# Editing an antibody against a DRTGG domain-containing protein

The starting design is an antibody Fv that sits across helices and neighbouring loops of a DRTGG domain-containing protein from Bacteroidota. All structures and binding outcomes here are predictions, with no experimental measurements behind them.

Target sequence: MKISEIEKLLEGRVVCCEHKMDLSFEIACASDLMSDVLTLSHDNVLLITGLNNVSTIRTAEMSDIHCVILARNKTANAEMLALAKELGIVIIECPYSVFRASGVLFQTGIKPIY

Starting design: VH: EVQLQESGPSLVKPSQTLSLTCSVTGDSSTNIIWNWIRKFPGNKLEYMGYINDSDITGYNPSLESRISITRDTSKNQYYLQLNSVTTEDTATYFCARWDILSDVYYWGQGTTLTVSS VL: QAVVTQESALTTSPGETVTLTCRSSTGARALRYFLNWVQEKPDHLFTGLIGGMGIRLPGVPARFSGSLIGDKAALTITGAQTEDEAIYFCALLQKVPLVFGGGTKLTVL

Predicted starting complex, target first:
Amino acid sequence: MKISEIEKLLEGRVVCCEHKMDLSFEIACASDLMSDVLTLSHDNVLLITGLNNVSTIRTAEMSDIHCVILARNKTANAEMLALAKELGIVIIECPYSVFRASGVLFQTGIKPIY
Amino acid sequence: EVQLQESGPSLVKPSQTLSLTCSVTGDSSTNIIWNWIRKFPGNKLEYMGYINDSDITGYNPSLESRISITRDTSKNQYYLQLNSVTTEDTATYFCARWDILSDVYYWGQGTTLTVSS
Amino acid sequence: QAVVTQESALTTSPGETVTLTCRSSTGARALRYFLNWVQEKPDHLFTGLIGGMGIRLPGVPARFSGSLIGDKAALTITGAQTEDEAIYFCALLQKVPLVFGGGTKLTVL
């Protein structure tokens, strides 16, 4: 599923790296525990989180994650945006709860890690 | 304030198993990685591996066949086990707490292990 | 596997500015965001100094700063003090393993 489709489906807004709307994802993970996200071994994981912290973007880079969905109307702060722009990591702001965003994406056929 | 203290034997014979304990006080945070690191004679540091709050571990590939990291949350203790030691495992062993959100490391005082007949 | 390289030793005097460098075989991008600096004082006292993105960690004196100079990470001590005599390690933060440099022994005379 492409970022452009995910944005529409989640009623979200892409706030970083808008030139990458054609990136696509087949697997996703929802977590606020960066200590777990860091341990992911899968490539090209879509991350859903409520943690709007620069450490989220650092963890995403370390785990080869290219797109982060900020749930619960969380907004990316200036530090997050600056790092995400430099690293080429897409950020989508989303009004849905983590549960609702995850459920919507799951119904499209995106697979969980576990 | 977070404090870490390593404990265990100071001398182990070749082919035996090294077992070390890291005791932690003053910690209640999440998003933590608990690490084991050793310093060889000659000041070389080697990262050994980690355990997180979900008992997920990751090991240095050079040690993967011999290393085990576990924890006991009721005692706030973290354990390193290294099997089949040789004299090349002689080092000072440290546990270290990495707070992912702040990028701050707290290091223990270290415990020196000699592997000798 | 990354190889992280540091000067083996440097000597400075109180009040002088000294710069320690760190280079990675995997290139400069990781040094910008994921290189940490750690100080070891006698009795195995390890203290984090500079975190990722060159950010000075809480409680670290302002005379310590981290930067990127060309393809190297740099730790600069502006106005070195005798208490700064220590071994300084750079550590490249990756998924396992974390990779350390060989350490730079700084002597302050």
């Amino acid at each position: 599923m492409k970022i452009s489709e995910i944005e529409k489906l989640l009623e979200g807004r892409v706030v970083c790296c808008e030139h990458k709307m054609d990136l696509s994802f087949e697997i996703a993970c929802a977590s606020d525990l960066m200590s777990d996200v860091l341990t992911l071994s899968h490539d090209n994981v879509l991350l859903i989180t409520g943690l709007n912290n620069v450490s989220t973007i650092r963890t995403a880079e370390m785990s080869d994650i290219h797109c982060v969905i900020l749930a619960r109307n969380k907004t990316a702060n200036a530090e997050m945006l600056a790092l995400a722009k430099e690293l080429g990591i897409v950020i989508i702001e989303c009004p849905y709860s983590v549960f609702r965003a995850s459920g919507v994406l799951f119904q499209t056929g995106i697979k969980p890690i576990y | 304030e977070v404090q870490l203290q390593e404990s265990g034997p100071s001398l182990v014979k070749p082919s035996q198993t090294l077992s070390l304990t890291c005791s932690v006080t003053g910690d209640s945070s999440t998003n933590i990685i608990w690490n084991w690191i050793r310093k060889f004679p000659g000041n070389k540091l080697e990262y050994m591996g980690y355990i997180n709050d979900s008992d997920i571990t990751g090991y240095n590939p050079s040690l993967e066949s011999r290393i085990s990291i576990t924890r006991d949350t009721s005692k706030n203790q973290y354990y390193l086990q290294l099997n089949s030691v040789t004299t090349e495992d002689t080092a000072t062993y440290f546990c270290a707490r990495w707070d992912i959100l702040s990028d701050v490391y707290y290091w223990g005082q270290g415990t020196t292990l000699t592997v000798s007949s | 596997q990354a190889v992280v390289t540091q000067e083996s030793a440097l000597t400075t005097s109180p009040g002088e500015t000294v710069t320690l460098t760190c280079r990675s075989s995997t290139g400069a991008r990781a040094l910008r965001y994921f290189l940490n600096w750690v100080q070891e004082k006698p009795d195995h006292l390890f203290t984090g100094l500079i975190g990722g993105m060159g950010i000075r960690l809480p409680g670290v004196p302002a005379r310590f700063s981290g930067s990127l100079i060309g393809d190297k990470a740099a730790l600069t001590i502006t106005g070195a003090q005798t208490e700064d005599e220590a071994i300084y390690f750079c550590a490249l933060l990756q998924k396992v393993p974390l990779v350390f440099g060989g350490g730079t022994k700084l002597t302050v005379l």

HC and LC mark the binder's heavy and light chains, and numbered residues without either label belong to the target. Numbering runs sequentially along each chain, following no antibody scheme.

The HC loops cover the target from Leu33 to Thr39, making hydrogen bonds around Ser35 and Asp36, while HC Asp103 pairs with Arg58. The LC lies against Glu61, Met62 and the helix bearing Leu83, Glu86 and Leu87. This design is the current lead until a candidate surpasses it, and only then are edits carried forward.

## 1. HC Ser29Ile, Asn52Leu and Ser54His

HC Asn52 hydrogen-bonds to the Ser35 backbone and, like HC Ser54, to Asp36. HC Ser29 has no lasting contact. The candidate is far inferior by the score. It cannot be placed reliably on the target, though removing Asp36's polar partners is a plausible cause.

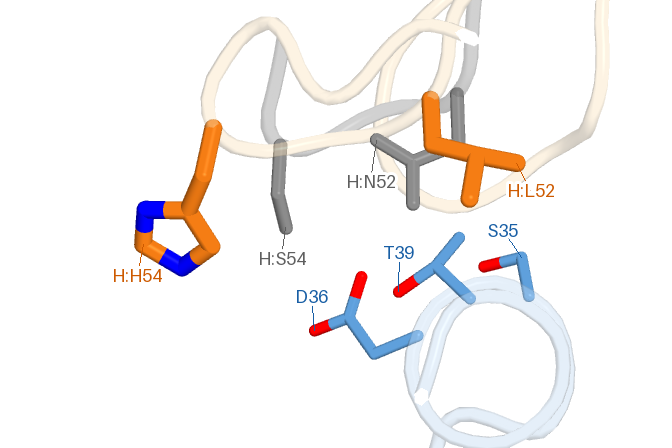
HC Asn52Leu and Ser54His overlaid on the earlier pose, with old side chains gray, new ones orange, and target Ser35, Asp36 and Thr39 blue. These views use one predicted model apiece and draw its polar contacts as dashes; a bond that most other predictions lack is treated as absent in the text.

## 2. HC Ser54Tyr

The small hydroxyl side chain bonded to Asp36 becomes aromatic. This is predicted to impair binding. Tyrosine rests against Leu33 and Asp36, and contacts with Ser35 grow, but neither HC position 52 nor 54 now hydrogen-bonds to Asp36. Packing probably compensates poorly for leaving a carboxylate without those donors.

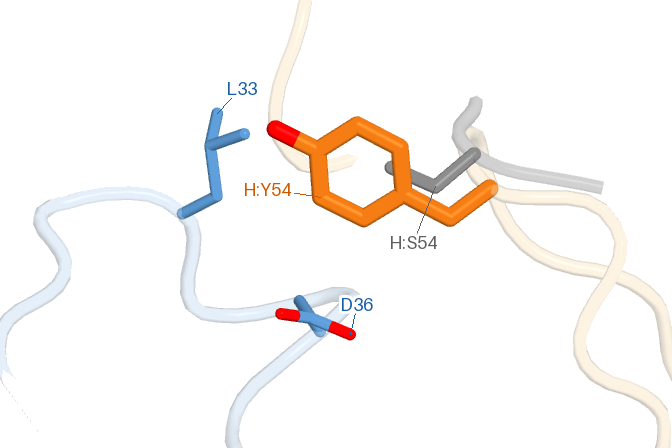
HC Ser54Tyr beside target Leu33 and Asp36.

## 3. HC Asp103Ile, LC Tyr33Phe and LC Phe34Ile

HC Asp103 forms a salt bridge with Arg58, LC Tyr33 hydrogen-bonds to Glu86, and LC Phe34 lies against Arg58, Glu61 and Met62. Predicted binding is much weaker. No dependable pose emerges, and the missing charge, hydroxyl or ring could each contribute.

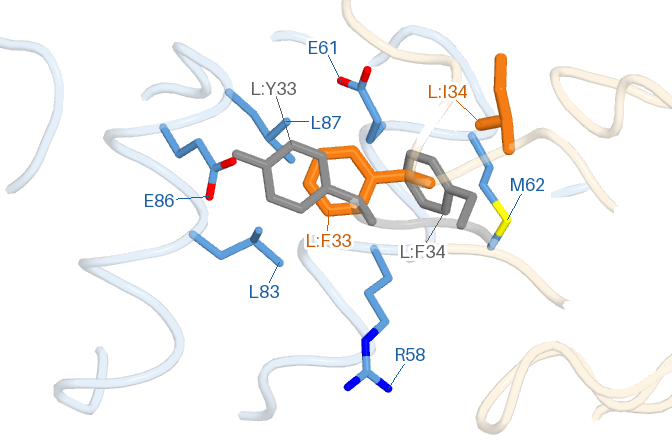
LC Tyr33Phe and Phe34Ile among target Arg58, Glu61, Met62 and Glu86.

## 4. HC Asn31Gly, HC Asp103Glu and LC Leu93Ile

HC Asn31 bonds to the backbone of Met34 and Ser35, HC Asp103 pairs with Arg58, and LC Leu93 touches Met62. The combination is predicted to be strongly deleterious. Its placement is uncertain. Losing the amide may matter, but even the conservative edits alter reach or branching.

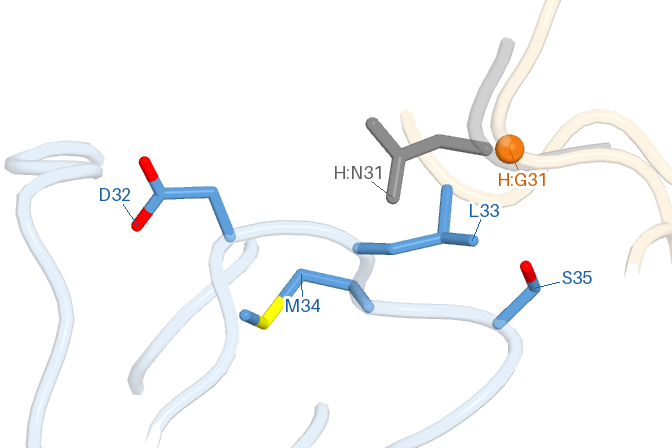
HC Asn31Gly with target Asp32 through Ser35.

## 5. HC Trp98Tyr, HC Leu101Gln and LC Lys95Ile

HC Trp98 presses against Leu38 and Met62, HC Leu101 grazes Leu51, Asn53 and Ser55, and LC Lys95 bonds to the Leu40 backbone. These edits are predicted to diminish binding sharply. Without a trustworthy pose, the smaller ring and lost amine are only suspects.

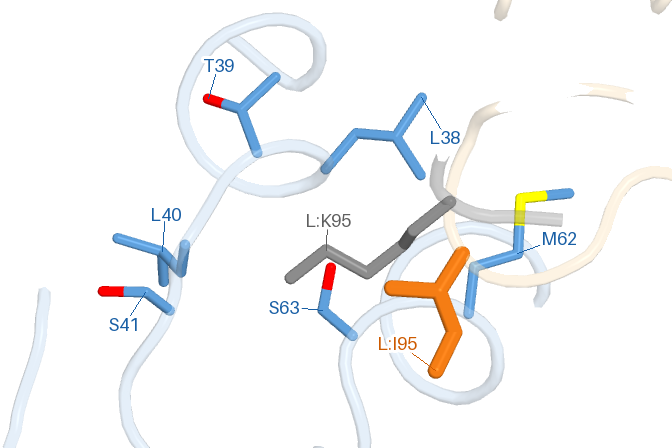
LC Lys95Ile near target Leu38, Leu40 and Met62.

## 6. HC Leu101Asn

The leucine that skims Leu51, Asn53 and Ser55 becomes polar. The edit is predicted to be neutral and is not kept. Asparagine gains a hydrogen bond to Ser55, which may merely repay the cost of taking its amide out of water.

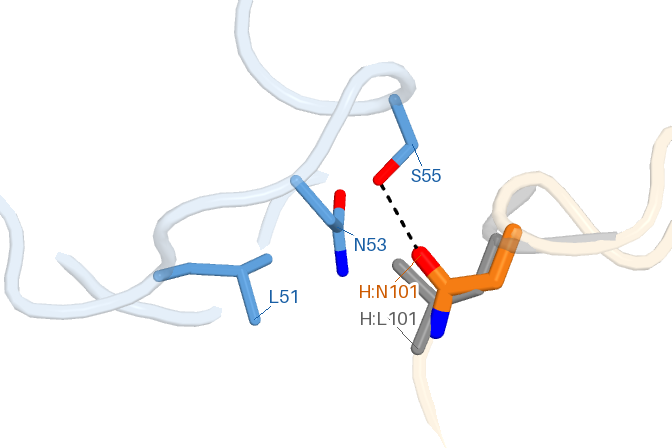
HC Leu101Asn with target Leu51, Asn53 and Ser55.

## 7. HC Ile32Val, Asn52Leu and Ser54His

HC Ile32 only brushes Ser35, while HC Asn52 and HC Ser54 both bond to Asp36. The candidate is predicted to bind more weakly. Valine stays peripheral, leucine leans on Ser35, and histidine finds no stable partner. As in candidate 2, lost bonds to Asp36 are a likely reason, although other contacts also shift.

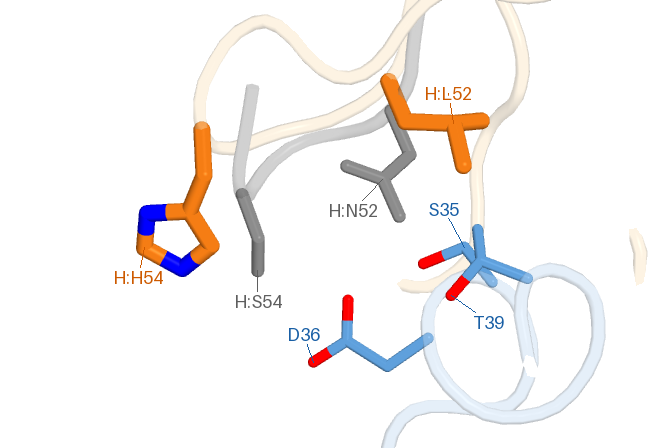
HC Asn52Leu and Ser54His near target Ser35, Asp36 and Thr39.

## 8. LC Tyr33Thr

This tyrosine covers Leu83, Glu86 and Leu87 and hydrogen-bonds to Glu86. Replacing it leaves predicted binding about the same, so the current lead stands. Threonine touches Arg58 and Leu83 without the Glu86 bond, suggesting that the large ring is dispensable.

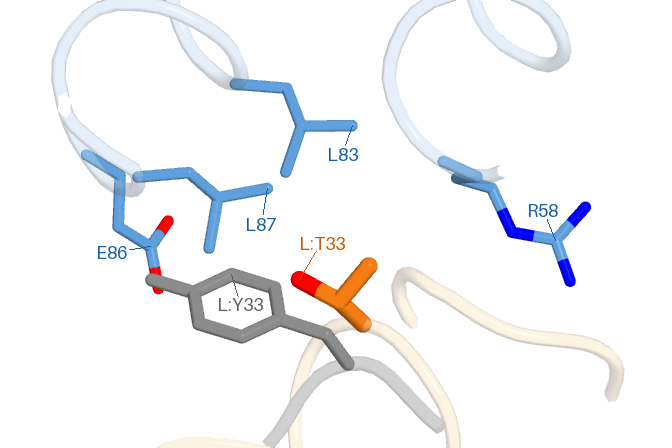
LC Tyr33Thr among target Arg58, Leu83, Glu86 and Leu87.

## 9. LC Tyr33Asn

The same tyrosine, lying on the Glu86 helix, becomes a short amide. This is predicted to improve binding, and the candidate becomes the current lead. Asparagine keeps the Leu83 contact and Glu86 hydrogen bond, while its backbone bonds to Arg58. It may succeed by combining compactness, which tyrosine lacks, with the Glu86 bond that threonine misses.

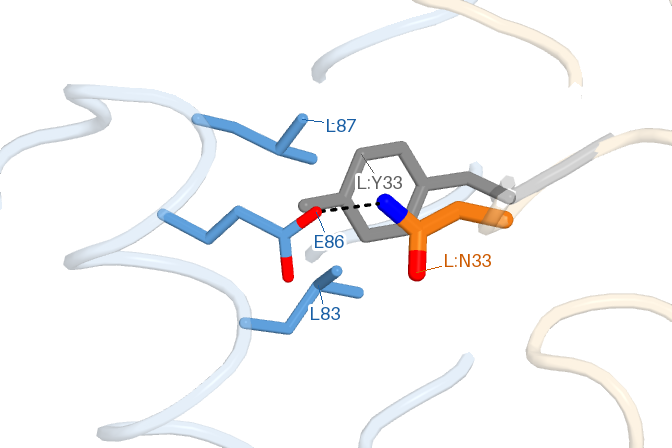
LC Tyr33Asn beside target Leu83, Glu86 and Leu87.

## 10. HC Ser29Ala, HC Asp99Glu and LC Gln94Glu

None of these residues consistently touches the target. Together the edits are predicted to be neutral, and they are set aside. The replacements also stay out of contact, and a new bond from HC Asn31 to the Asp32 backbone brings no evident net gain.

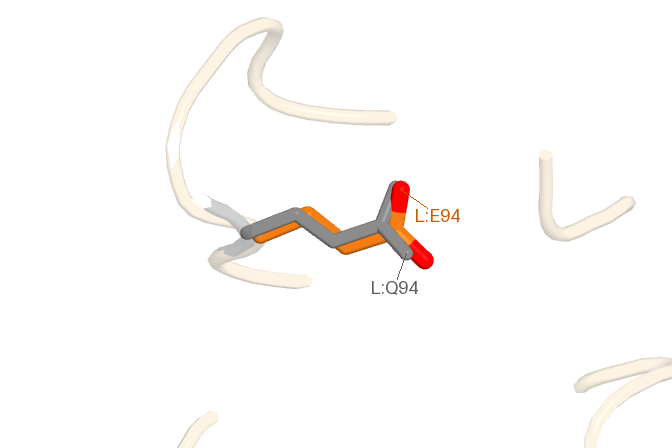
LC Gln94Glu, with no target residue near enough to draw.

## 11. HC Ile32Val, HC Ser54Asp and LC Lys95Asn

HC Ile32 grazes Ser35, HC Ser54 bonds to Asp36, and LC Lys95 reaches the Leu40 backbone. The candidate is far inferior by the score. The new aspartate puts negative charge beside Asp36, and the asparagine loses the Leu40 bond. Repulsion and shortened reach probably both contribute.

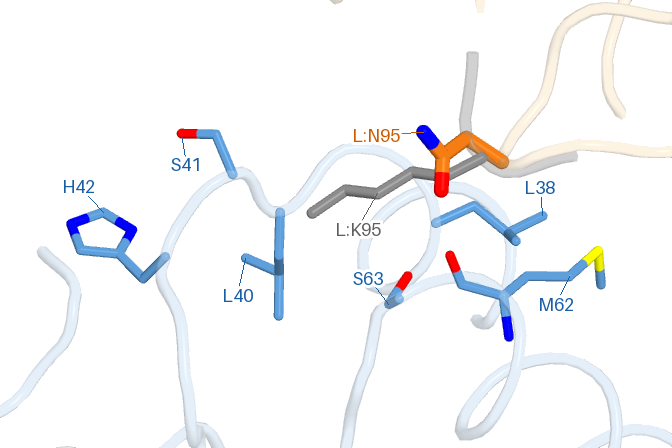
LC Lys95Asn near target Leu38, Leu40 and Met62.

## 12. LC Lys95Ser

Here only the lysine bonded to the Leu40 backbone changes. The edit is predicted to diminish binding. Serine loses that bond and scarcely reaches Met62. Together with the isoleucine and asparagine candidates, this suggests that the position needs a long hydrogen-bond donor.

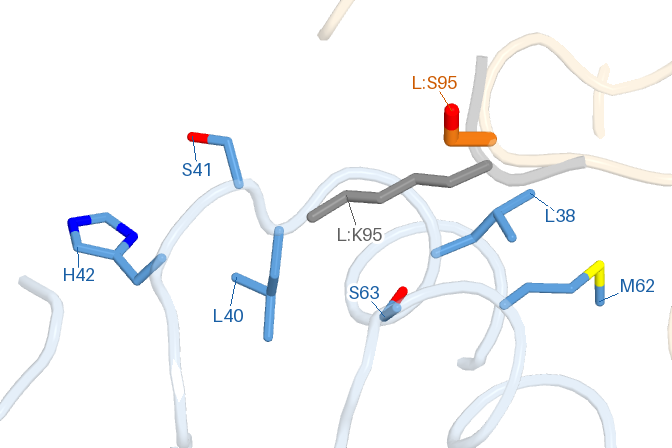
LC Lys95Ser with target Leu38, Leu40 and Met62.

## 13. LC Phe34Tyr

A hydroxyl is added to the ring that, in the current lead, nestles among Arg58, Glu61, Met62 and Leu87. This is predicted to be deleterious. Tyrosine bonds to Glu61 but leaves Leu87, while HC Trp98 loses Met62 and LC Met53 loses Val54. Accommodating the hydroxyl seems to disturb the surrounding packing.

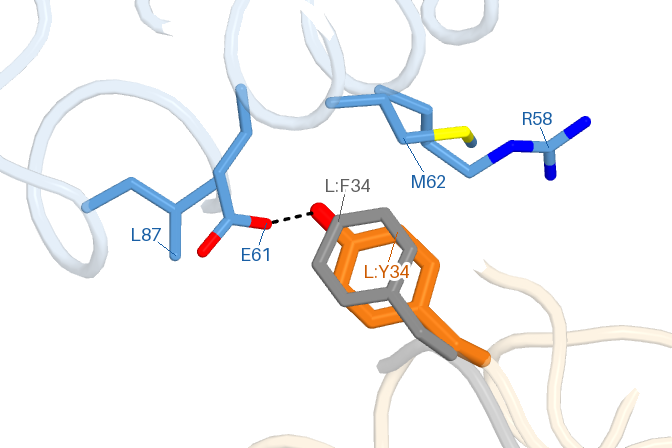
LC Phe34Tyr among target Arg58, Glu61, Met62 and Leu87.

## 14. HC Asn31Tyr

This asparagine sits against Leu33 and Met34 and bonds to the backbone of Met34 and Ser35. The candidate is predicted to bind much more weakly. Tyrosine retains the packing but exchanges those bonds for one to the Asp32 backbone. A compact amide probably fits this stretch of main chain better than a bulky ring.

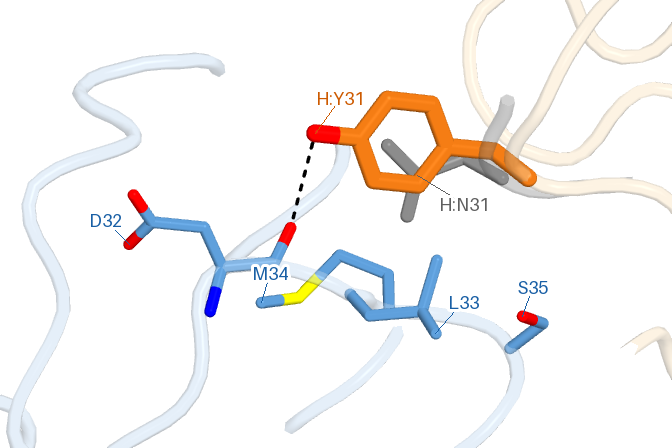
HC Asn31Tyr with target Asp32 through Ser35.

## 15. HC Thr30Leu, HC Asn31Tyr and LC Gly52Ala

HC Thr30 lightly touches Leu33, HC Asn31 holds the Met34 and Ser35 backbone, and LC Gly52 just reaches Arg58. The set is predicted to impair binding severely. No reliable pose results. The tyrosine could suffice as a cause, given candidate 14, so the other edits cannot be judged.

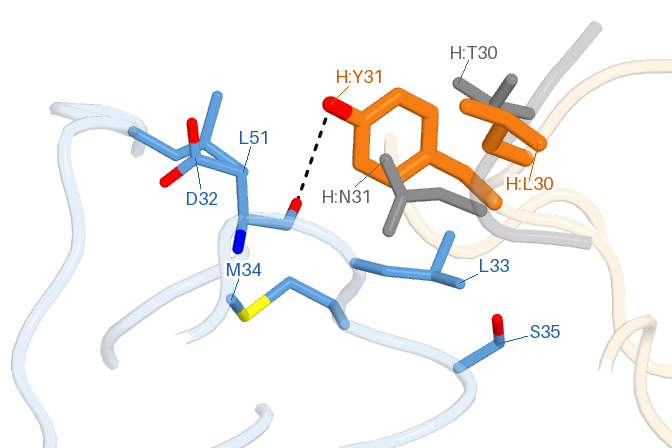
HC Asn31Tyr and Thr30Leu near target Leu33, Met34, Ser35 and Leu51.

## 16. HC Ser29Ala

A serine with no persistent target contact loses its hydroxyl. The edit is predicted to be beneficial and joins LC Tyr33Asn in the current lead. Alanine makes no steady contact either, and HC Asn31 loses its Ser35 bond, so contacts do not explain the gain. The accompanying edits in candidate 10 may have masked it.

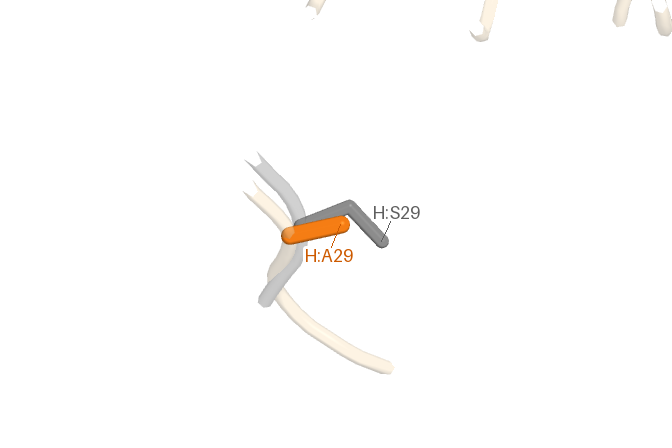
HC Ser29Ala, with no target residue close enough to show.

## 17. HC Asp53Glu, HC Asp99Glu and LC Pro97Ser

HC Asp53 marginally contacts Ser35, while HC Asp99 and LC Pro97 have no regular target partner. The set is predicted to boost binding, and all three edits enter the current lead. HC Glu53 hydrogen-bonds to Ser35, plausibly through its extra length. Leu38 gains contact with LC Lys95 and LC Val96 but loses HC Ile33, and HC Trp98 leaves Met62. No single edit can take the credit.

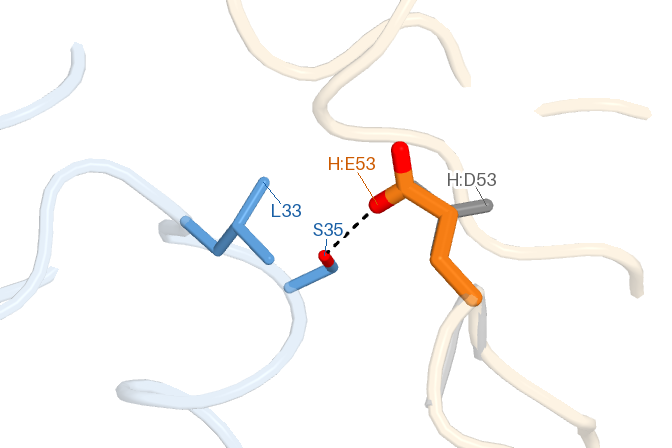
HC Asp53Glu beside target Leu33 and Ser35.

## 18. HC Glu53Phe

The glutamate bonded to Ser35 becomes a nonpolar ring. This candidate is inferior by the score. Phenylalanine finds no lasting contact, although HC Asn31 regains its Ser35 backbone bond. A polar side chain reaching Ser35 appears more useful here.

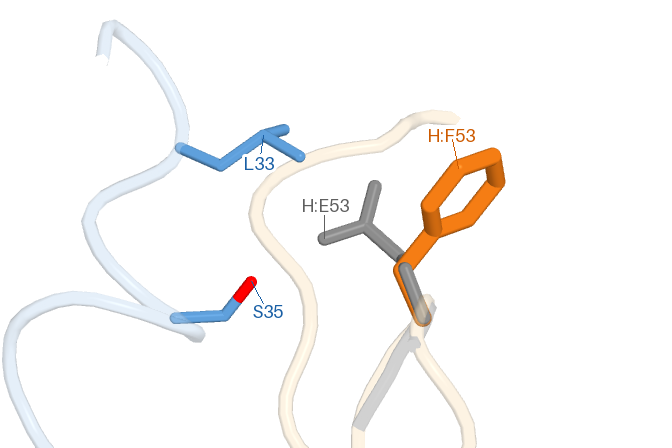
HC Glu53Phe near target Leu33 and Ser35.

## What the target wants from a binder

Candidate 17 is the best overall, far superior to the start by the score, with a confidently modelled interface. It carries HC Ser29Ala, Asp53Glu and Asp99Glu, plus LC Tyr33Asn and Pro97Ser.

Final design: VH: EVQLQESGPSLVKPSQTLSLTCSVTGDSATNIIWNWIRKFPGNKLEYMGYINESDITGYNPSLESRISITRDTSKNQYYLQLNSVTTEDTATYFCARWEILSDVYYWGQGTTLTVSS VL: QAVVTQESALTTSPGETVTLTCRSSTGARALRNFLNWVQEKPDHLFTGLIGGMGIRLPGVPARFSGSLIGDKAALTITGAQTEDEAIYFCALLQKVSLVFGGGTKLTVL

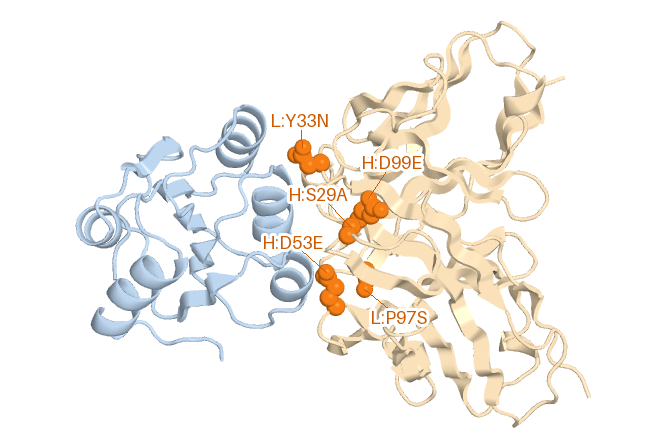
The final complex, with the target pale blue, the binder pale orange and changed side chains as orange spheres.

Along Asp32 to Asp36, the predictions favor closely fitted polar groups: HC Asn31 for the backbone, HC Asn52 and HC Ser54 as donors to Asp36, and probably HC Glu53 for Ser35. They also favor long LC Lys95 for the Leu40 backbone, compact LC Asn33 for Glu86, and the plain ring of LC Phe34 beside Met62. Outside the interface, HC Ala29 is preferred for unclear reasons.

The modelled interface also retains salt bridges from HC Asp103 to Arg58, LC Arg29 to Glu61 and LC Arg32 to Glu86, plus nonpolar contacts from HC Trp98 and HC Ile100 to Leu38 and from LC Leu93 to Met62. None of these positions is edited alone, so their individual importance is uncertain.

The predictions argue against bulky rings at HC positions 31, 53 and 54, negative charge beside Asp36, shortening LC Lys95, and adding a hydrogen bond at the expense of neighbouring packing.